User: Which surface does this 84-residue minibinder cover on its target, a Gfo/Idh/MocA-like oxidoreductase N-terminal domain-containing protein from Nocardia?

Target sequence: MRTHPTAFAWVDLAVSPWSELDNARIRRLARQLGYRLYWPRPSVLPLVDQIRAADVDAVIAPSPTHFDVIQLHALMCVVDVETAEPRMSFARWTTFPGMVGQA

Starting binder: SMSEEEQLEAFLEFLEKVEEIMKEAEEKGLSVKEVIEKLQKLFNWAVEELSKAPDELAELRDQIGRKIHKIVIESIEEAERRAQ

Folding the sequences together gives this model.
């Protein structure tokens, strides 16, 4: 039984101007959101497949610019996606505020 | 820092730029790959504009960011339909 939510840390090294700062941004956001971080090893698999295999609750990235837009769309079918700068949340499509108040 | 009106004006500019890309694609017969590349650059531009908004306007920024992404996806799907 999982007792602590886990987030997949994602930095696109081709996009990141300063990966150490971006890693620090991810760690800070994970602390703020209450996630344990999973830091992936290099992989040739598509990102969505890596995330499914890691069985995480979210992805944390430095910015939405670290994703291809199609990649981001596919991720949102599986996990919440959180970015640090700018701070944005791309929640899974199944979350509806109006459904929370129903008995 | 960017005001609420400036964020909405940037969003309107984004919408205009999407329309221009989709019109160019149809008129010049751009490939789906070329359309995706142009829309990706536009998405990145829009994210950079939104990053200028102060944290007190983060909720509007978040709403606009989700709409920008959705519109880009819908436009890619339209480009794919035209090519198929």
């Amino acid at each position: 039984m999982r007792t602590h939510p886990t987030a997949f840390a994602w930095v696109d090294l081709a996009v990141s101007p300063w990966s150490e700062l971006d890693n620090a941004r991810i760690r800070r956001l994970a602390r703020q959101l209450g996630y344990r971080l999973y830091w992936p090893r290099p992989s040739v698999l598509p990102l969505v497949d890596q995330i499914r295999a890691a069985d995480v609750d979210a992805v944390i990235a430095p910015s939405p610019t670290h994703f291809d837009v199609i990649q981001l769309h596919a991720l949102m079918c599986v996990v919440d996606v959180e970015t640090a700068e700018p701070r944005m949340s791309f929640a899974r499509w199944t979350t509806f505020p109006g459904m929370v108040g129903q008995a | 820092s960017m005001s609420e009106e400036e964020q909405l004006e940037a969003f309107l500019e984004f919408l205009e730029k999407v329309e221009e890309i989709m019109k160019e694609a149809e008129e010049k017969g751009l490939s789906v790959k070329e359309v995706i590349e142009k829309l990706q650059k536009l998405f990145n531009w829009a994210v950079e504009e939104l990053s200028k908004a102060p944290d007190e306007l983060a909720e509007l920024r978040d709403q606009i960011g989700r709409k920008i992404h959705k519109i880009v996806i819908e436009s890619i799907e339209e480009a794919e339909r035209r090519a198929q």

Expert: Its second and third helices cover a largely helical patch from target Pro64 to Met76, along with a strand and loops around target Met88. All structures and binding effects discussed here are computed predictions rather than measurements. Each round modifies the best design so far, called the parent sequence.

User: Does p.Asp62Asn with p.His69Glu undermine what the starting binder does well?

Expert: Yes, predicted binding weakens. Binder Glu69 hydrogen-bonds to target His73 but gives up histidine's contacts with target Val69 and Leu72, suggesting that a carboxylate suits this greasy patch poorly. Binder Asn62 keeps the bond to target Ser89 but leaves Met88, so either mutation could contribute.

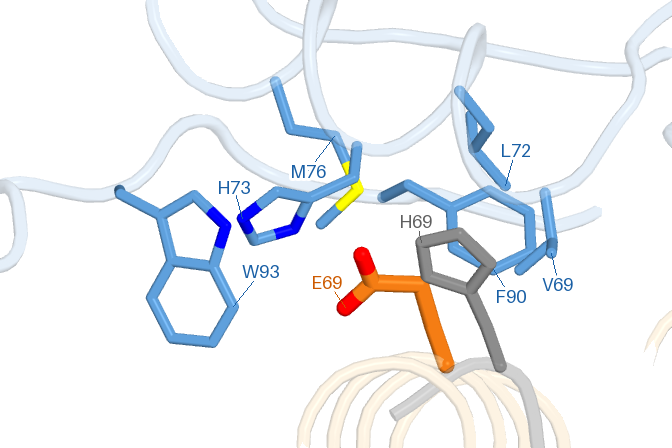
Binder p.His69Glu is shown near target Val69, Leu72 and His73, with the old side chain gray, the new one orange and target residues blue. Here and below, any dashes link polar atoms that lie close in one sampled model; the discussion ignores those that don't recur across predictions.

User: What consequence does p.Gln40Tyr with p.Arg66Lys have?

Expert: Predicted binding becomes much weaker, with no reliable placement of the binder. In the parent sequence, Gln40 hydrogen-bonds to the backbone of target Phe67 and Val69, and Arg66 to that of target Ser89. A bulky ring and a shorter cation may fail to reproduce those bonds.

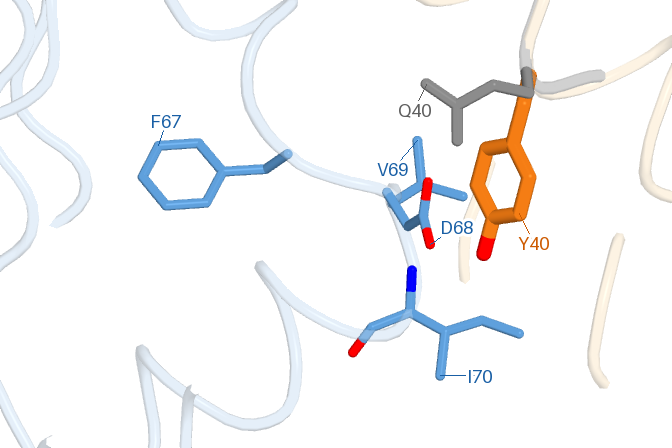
Binder p.Gln40Tyr is overlaid on the parent's pose beside target Phe67, Asp68 and Val69.

User: What would you expect from p.Ile36Phe with p.His69Phe?

Expert: I would expect weaker binding. Binder Phe36 adds target Asp68 to its Ile70 contact, and binder Phe69 reaches target Met76. However, binder positions 69 and 40 lose backbone hydrogen bonds to target Val69 and Phe67, respectively, which the added packing may not repay.

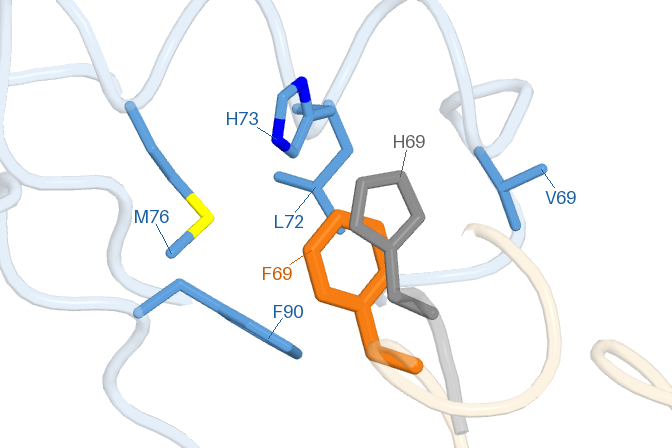
Binder p.His69Phe appears with target Val69, Leu72, His73 and Met76.

User: Evaluate p.Ile73Leu with p.Ile76Thr against the parent sequence.

Expert: The pair is predicted to underperform badly, and its docking is uncertain. On the parent's third helix, Ile73 rests against target Val69 and His73, and Ile76 against target Ile70. Reshaping one and making the other smaller and polar probably loosens this hydrophobic fit.

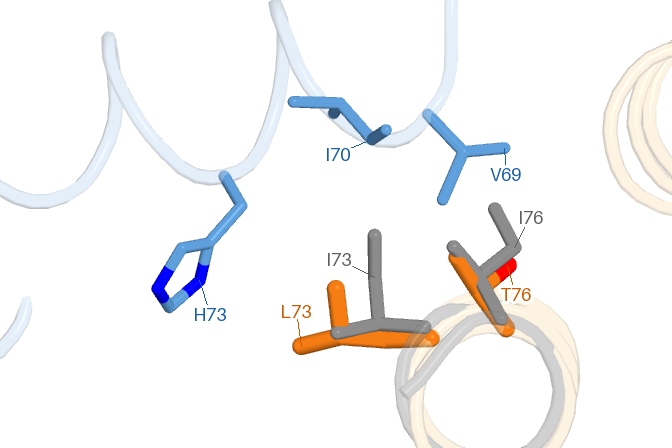
Binder p.Ile73Leu and p.Ile76Thr appear with target Val69, Ile70 and His73.

User: Would p.Gln40His with p.His69Phe count as affinity-maturing?

Expert: No, predicted affinity erodes sharply, and no dependable complex emerges. Both original binder residues hydrogen-bond to the backbone of target Val69. Phenylalanine's side chain cannot do so, and histidine may lack glutamine's reach, potentially releasing two anchors together.

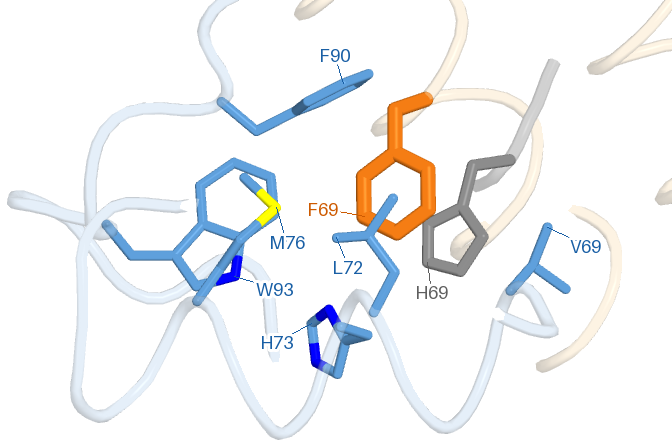
Binder p.His69Phe is drawn beside target Val69, His73 and Trp93.

User: Does p.Gly65Thr with p.Ile76Leu undermine the parent sequence?

Expert: Yes, severely in the prediction, which yields no trustworthy arrangement. Binder Gly65 only grazes target Met88 and Phe90, while binder Ile76 meets target Ile70. Threonine's branched, polar side chain may fit poorly there, or leucine may disturb the existing packing.

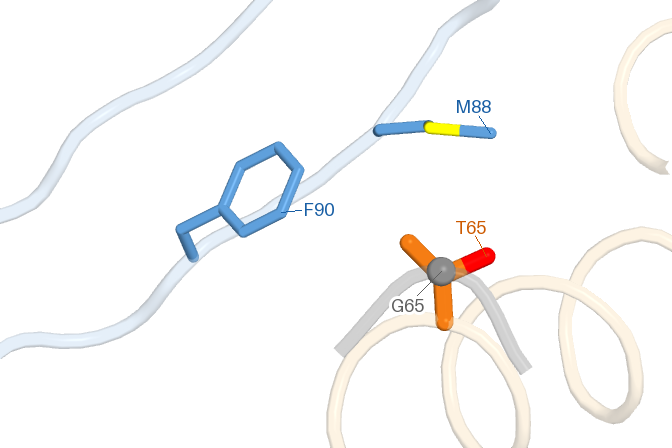
Binder p.Gly65Thr appears with target Met88 and Phe90.

User: What happens to binding with p.Asn44Leu and p.Asp62Tyr?

Expert: It becomes weaker in the model. Binder Leu44 touches target Pro64 as well as Thr65, and binder Tyr62 lies along target Arg87, Met88 and Ser89. Aspartate's hydrogen bond to the Ser89 backbone disappears, though, and may be worth more than the broader packing.

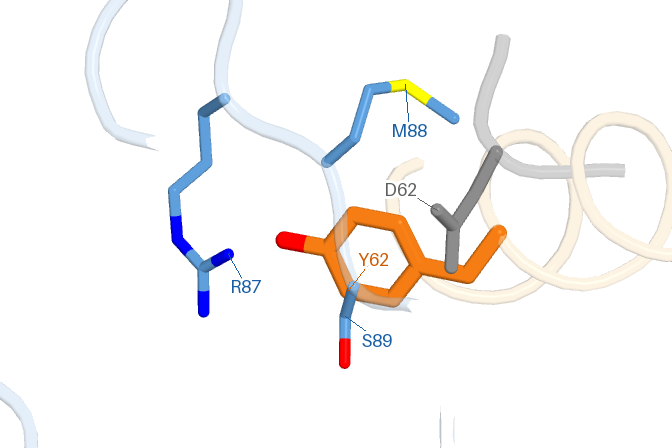
Binder p.Asp62Tyr is shown beside target Arg87, Met88 and Ser89.

User: What should p.Gln40Ile with p.Arg61Trp do to binding strength, if anything?

Expert: They are expected to weaken it greatly, leaving the bound position unresolved. Binder Gln40 and Arg61 hydrogen-bond to separate stretches of target backbone, the latter at Arg87. Isoleucine has no polar group to offer, and rigid tryptophan probably cannot follow arginine's path.

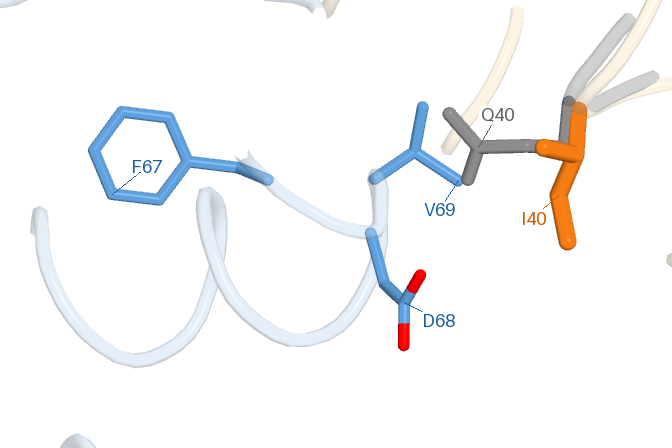
Binder p.Gln40Ile is overlaid on the parent's pose near target Phe67, Asp68 and Val69.

User: How does p.Phe43Val with p.Ile73Tyr compare with the parent sequence?

Expert: It falls far short in predicted binding, with no convincing docking. Binder Phe43 and Ile73 both press on target Val69 from different helices. Shrinking the first could leave a hollow, while enlarging the second could cause crowding.

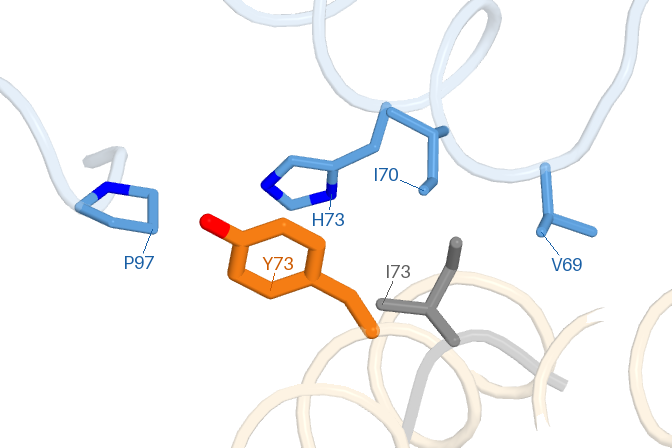
Binder p.Ile73Tyr appears with target Val69, Ile70 and His73.

User: Would p.Asn44Glu with p.Ser51Val mature affinity?

Expert: No, modelled affinity drops steeply. Binder Glu44 scarcely reaches target Thr65, where asparagine packs, while binder Val51 retains serine's contact with target Pro86. The new charge may be unfavorable, but these modest contact changes do not explain so large a loss.

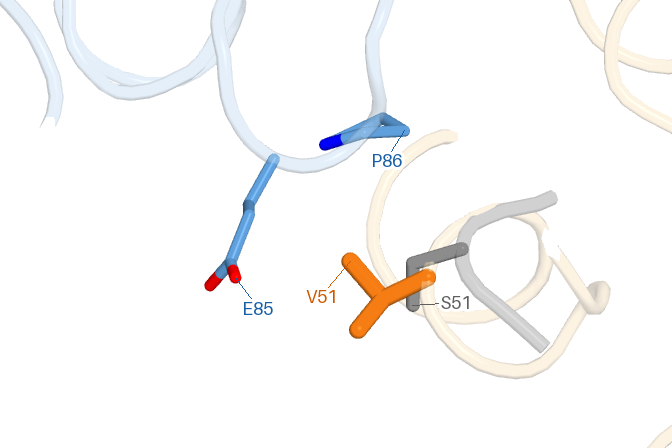
Binder p.Ser51Val is drawn with target Glu85 and Pro86.

User: Does p.Asp62Asn with p.Ile64Val undermine the existing interface?

Expert: No, it builds on it, improving predicted binding, and both mutations enter the parent sequence. Binder Asn62 keeps aspartate's contacts with target Met88 and the Ser89 backbone, while binder position 64 has no persistent target contact either way. A neutral amide may suit that backbone better, but the contacts do not explain the gain or separate the mutations.

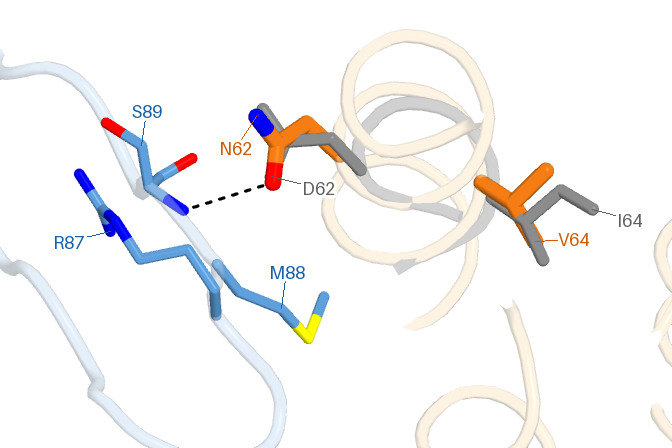
Binder p.Asp62Asn and p.Ile64Val appear with target Arg87, Met88 and Ser89.

User: What consequence does p.Ser1His with p.His69Leu have?

Expert: Predicted binding becomes stronger, and both are carried forward. Binder Leu69 gives up histidine's backbone bond and its contact with target His73, but keeps packing against target Val69 and Leu72 and adds Met76 and Trp93. Binder position 1 makes no lasting contact, so leucine's hydrophobic fit is the likelier cause, though it is not isolated.

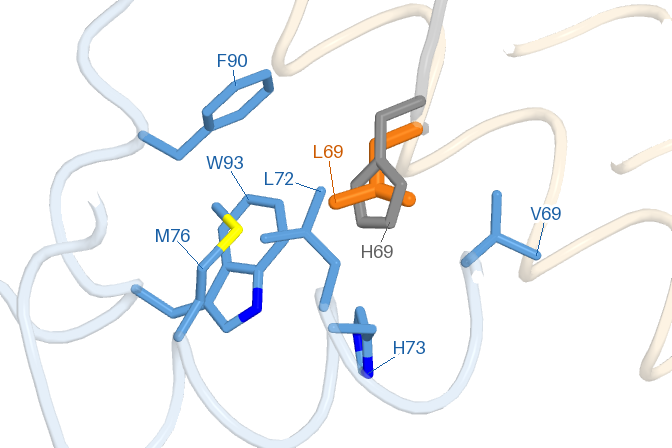
Binder p.His69Leu is shown among target Val69, Leu72, Met76 and Trp93.

User: What do you expect from p.Arg66Glu with p.Leu69Arg?

Expert: Much weaker binding is expected. In the current parent sequence, Arg66 lies against target Phe90 and Trp93 and bonds to the Ala91 backbone, whereas glutamate only brushes the target. Binder Arg69 gains a hydrogen bond to target His73 but loses Val69 and Trp93, and its charge is probably costly among nonpolar neighbors.

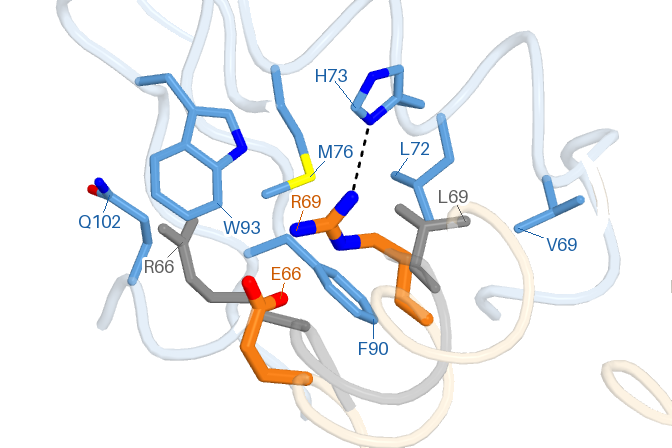
Binder p.Leu69Arg and p.Arg66Glu appear with target His73, Met76, Phe90 and Trp93.

User: Evaluate p.Gln40Lys with p.Val47Ile.

Expert: This pair is predicted to trail the parent sequence by a wide margin. Binder Lys40 touches target Val69 but loses both of glutamine's backbone bonds. Binder Ile47 keeps target Pro64 and adds Met88, apparently too little to compensate.

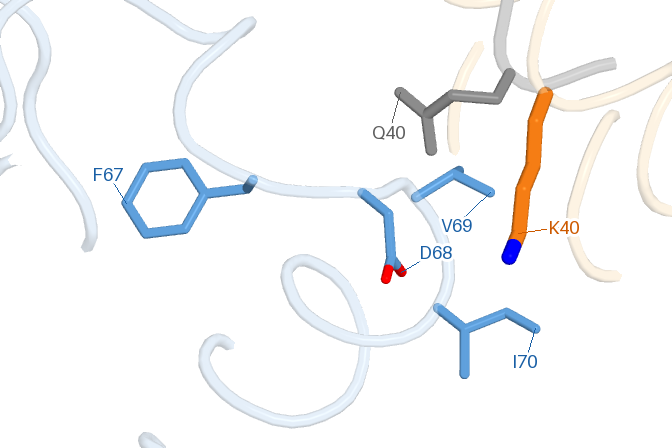
Binder p.Gln40Lys is drawn beside target Phe67, Asp68 and Val69.

User: Is p.Phe43Lys with p.Arg61Ser an affinity-maturing change?

Expert: No, computed affinity falls heavily, and the binder finds no clear placement. Lysine puts charge where binder Phe43 covers target Val69 and Leu72. Serine is probably too short to replace binder Arg61 against target Met88 and the Arg87 backbone.

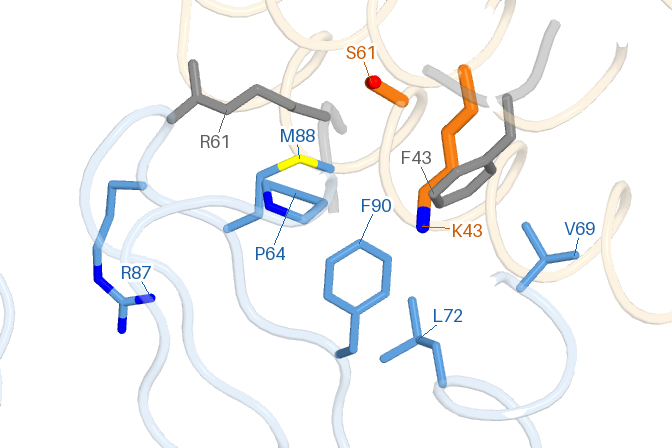
Binder p.Phe43Lys and p.Arg61Ser are overlaid on the parent's pose near target Val69, Leu72, Arg87 and Met88.

User: Does p.Glu9Lys with p.Leu69Phe undermine the parent sequence?

Expert: No, predicted binding roughly keeps pace, and the parent sequence stays. Binder position 9, on the first helix, has no stable target contact. Binder Phe69 adds target His73 and Phe90, but binder Phe43, Arg66 and Ile73 each lose a packing partner, so the larger ring may simply redistribute contact.

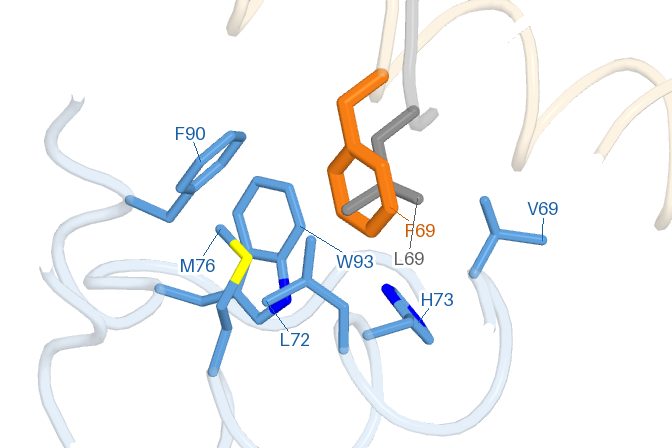
Binder p.Leu69Phe appears among target His73, Met76, Phe90 and Trp93.

User: What follows from p.Ser51Tyr with p.Arg66Trp?

Expert: Modelled binding becomes far weaker. Binder Tyr51 still meets target Pro86. Binder Trp66 touches target Met76 and Trp93 but loses Phe90 and the Ala91 backbone bond, suggesting that aromatic bulk cannot replace arginine's combination of packing and hydrogen bonding.

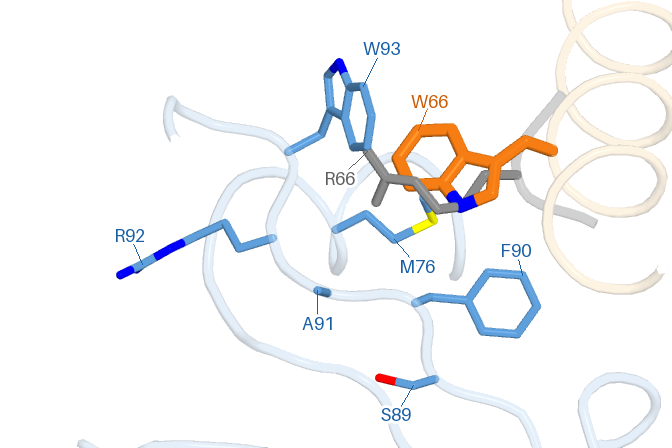
Binder p.Arg66Trp is shown with target Met76, Phe90, Ala91 and Trp93.

User: What would p.Asn62Ser with p.Arg66Asp do to binding strength?

Expert: They are expected to weaken it. Binder Ser62 preserves the bond to target Ser89 but loses Met88. Binder Asp66 only skims target Met76 and Phe90, and probably lacks both the length and the hydrogen-bond donors for arginine's role.

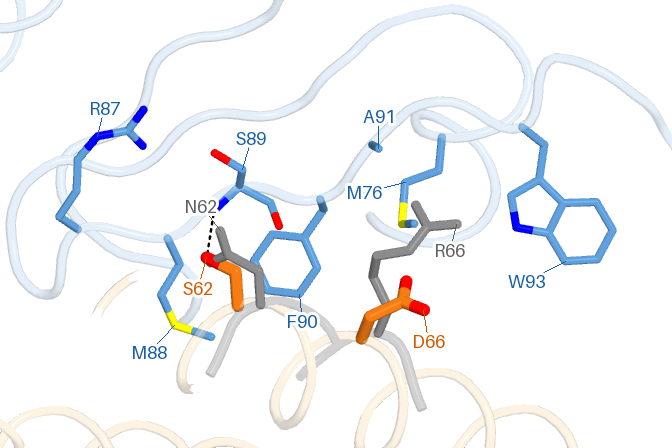
Binder p.Arg66Asp and p.Asn62Ser appear with target Met88, Ser89, Phe90 and Ala91.

User: How does p.Leu8Tyr with p.Gly65Met compare with the parent sequence?

Expert: It is predicted to outperform it, and both mutations are kept. Binder Met65 packs against target Met88 and Phe90, which glycine hardly reaches, and binder Arg66 gains a backbone bond to target Arg92. Binder position 8 has no sustained target contact. Flexible, nonpolar methionine plausibly fills space that threonine cannot, although neither round isolates position 65.

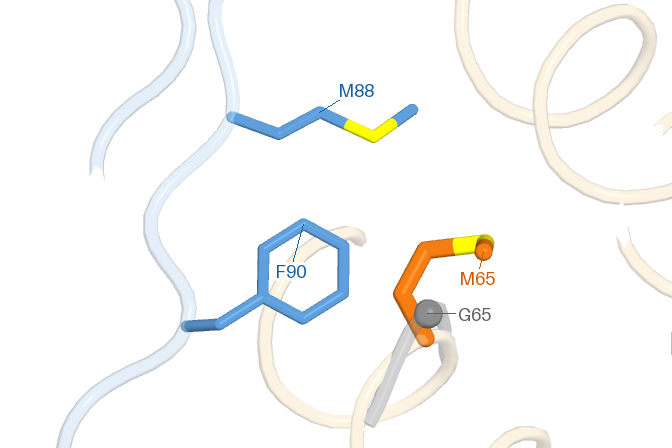
Binder p.Gly65Met is drawn beside target Met88 and Phe90.

User: Which design is best overall, and what does this target want from a binder?

Expert: The best carries p.Ser1His, p.Leu8Tyr, p.Asp62Asn, p.Ile64Val, p.Gly65Met and p.His69Leu. It is predicted to bind far better than the starting design, with a confidently modelled interface.

Final binder: HMSEEEQYEAFLEFLEKVEEIMKEAEEKGLSVKEVIEKLQKLFNWAVEELSKAPDELAELRNQVMRKILKIVIESIEEAERRAQ

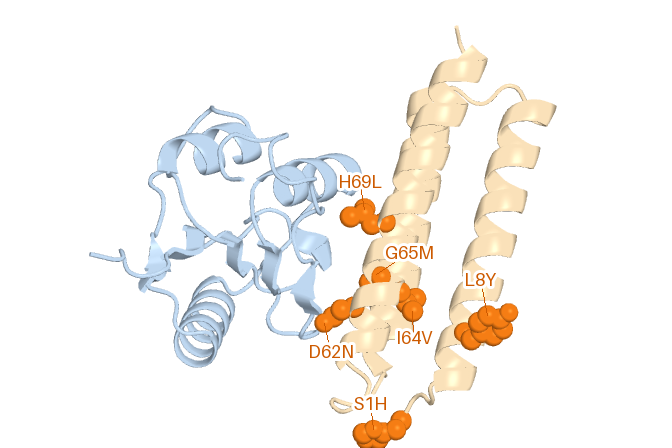
The whole final complex shows the target in pale blue, the binder in pale orange and side chains that differ from the start as orange spheres.

The predictions favor a fitted hydrophobic center. Binder Phe43 and Leu69 cover target Val69 and Leu72, binder Met65 meets target Met88 and Phe90, and binder Ile36, Ile73 and Ile76 gather around target Ile70. Phenylalanine appears tolerable in place of Leu69, without a clear benefit.

Around that center, they favor side chains that hydrogen-bond to the target's backbone: binder Gln40 to Val69, Arg61 to Arg87, Asn62 to Ser89, and Arg66 to Ala91 and Arg92. That means amides at binder positions 40 and 62, and long hydrogen-bond donors at 61 and 66.

Because the mutations come in pairs, individual preferences remain inferences. Still, the predictions favor keeping binder Gln40, Arg66, Ile73 and Ile76, avoiding charge at binder positions 43 and 69, and not trading the surrounding backbone bonds for aromatic bulk.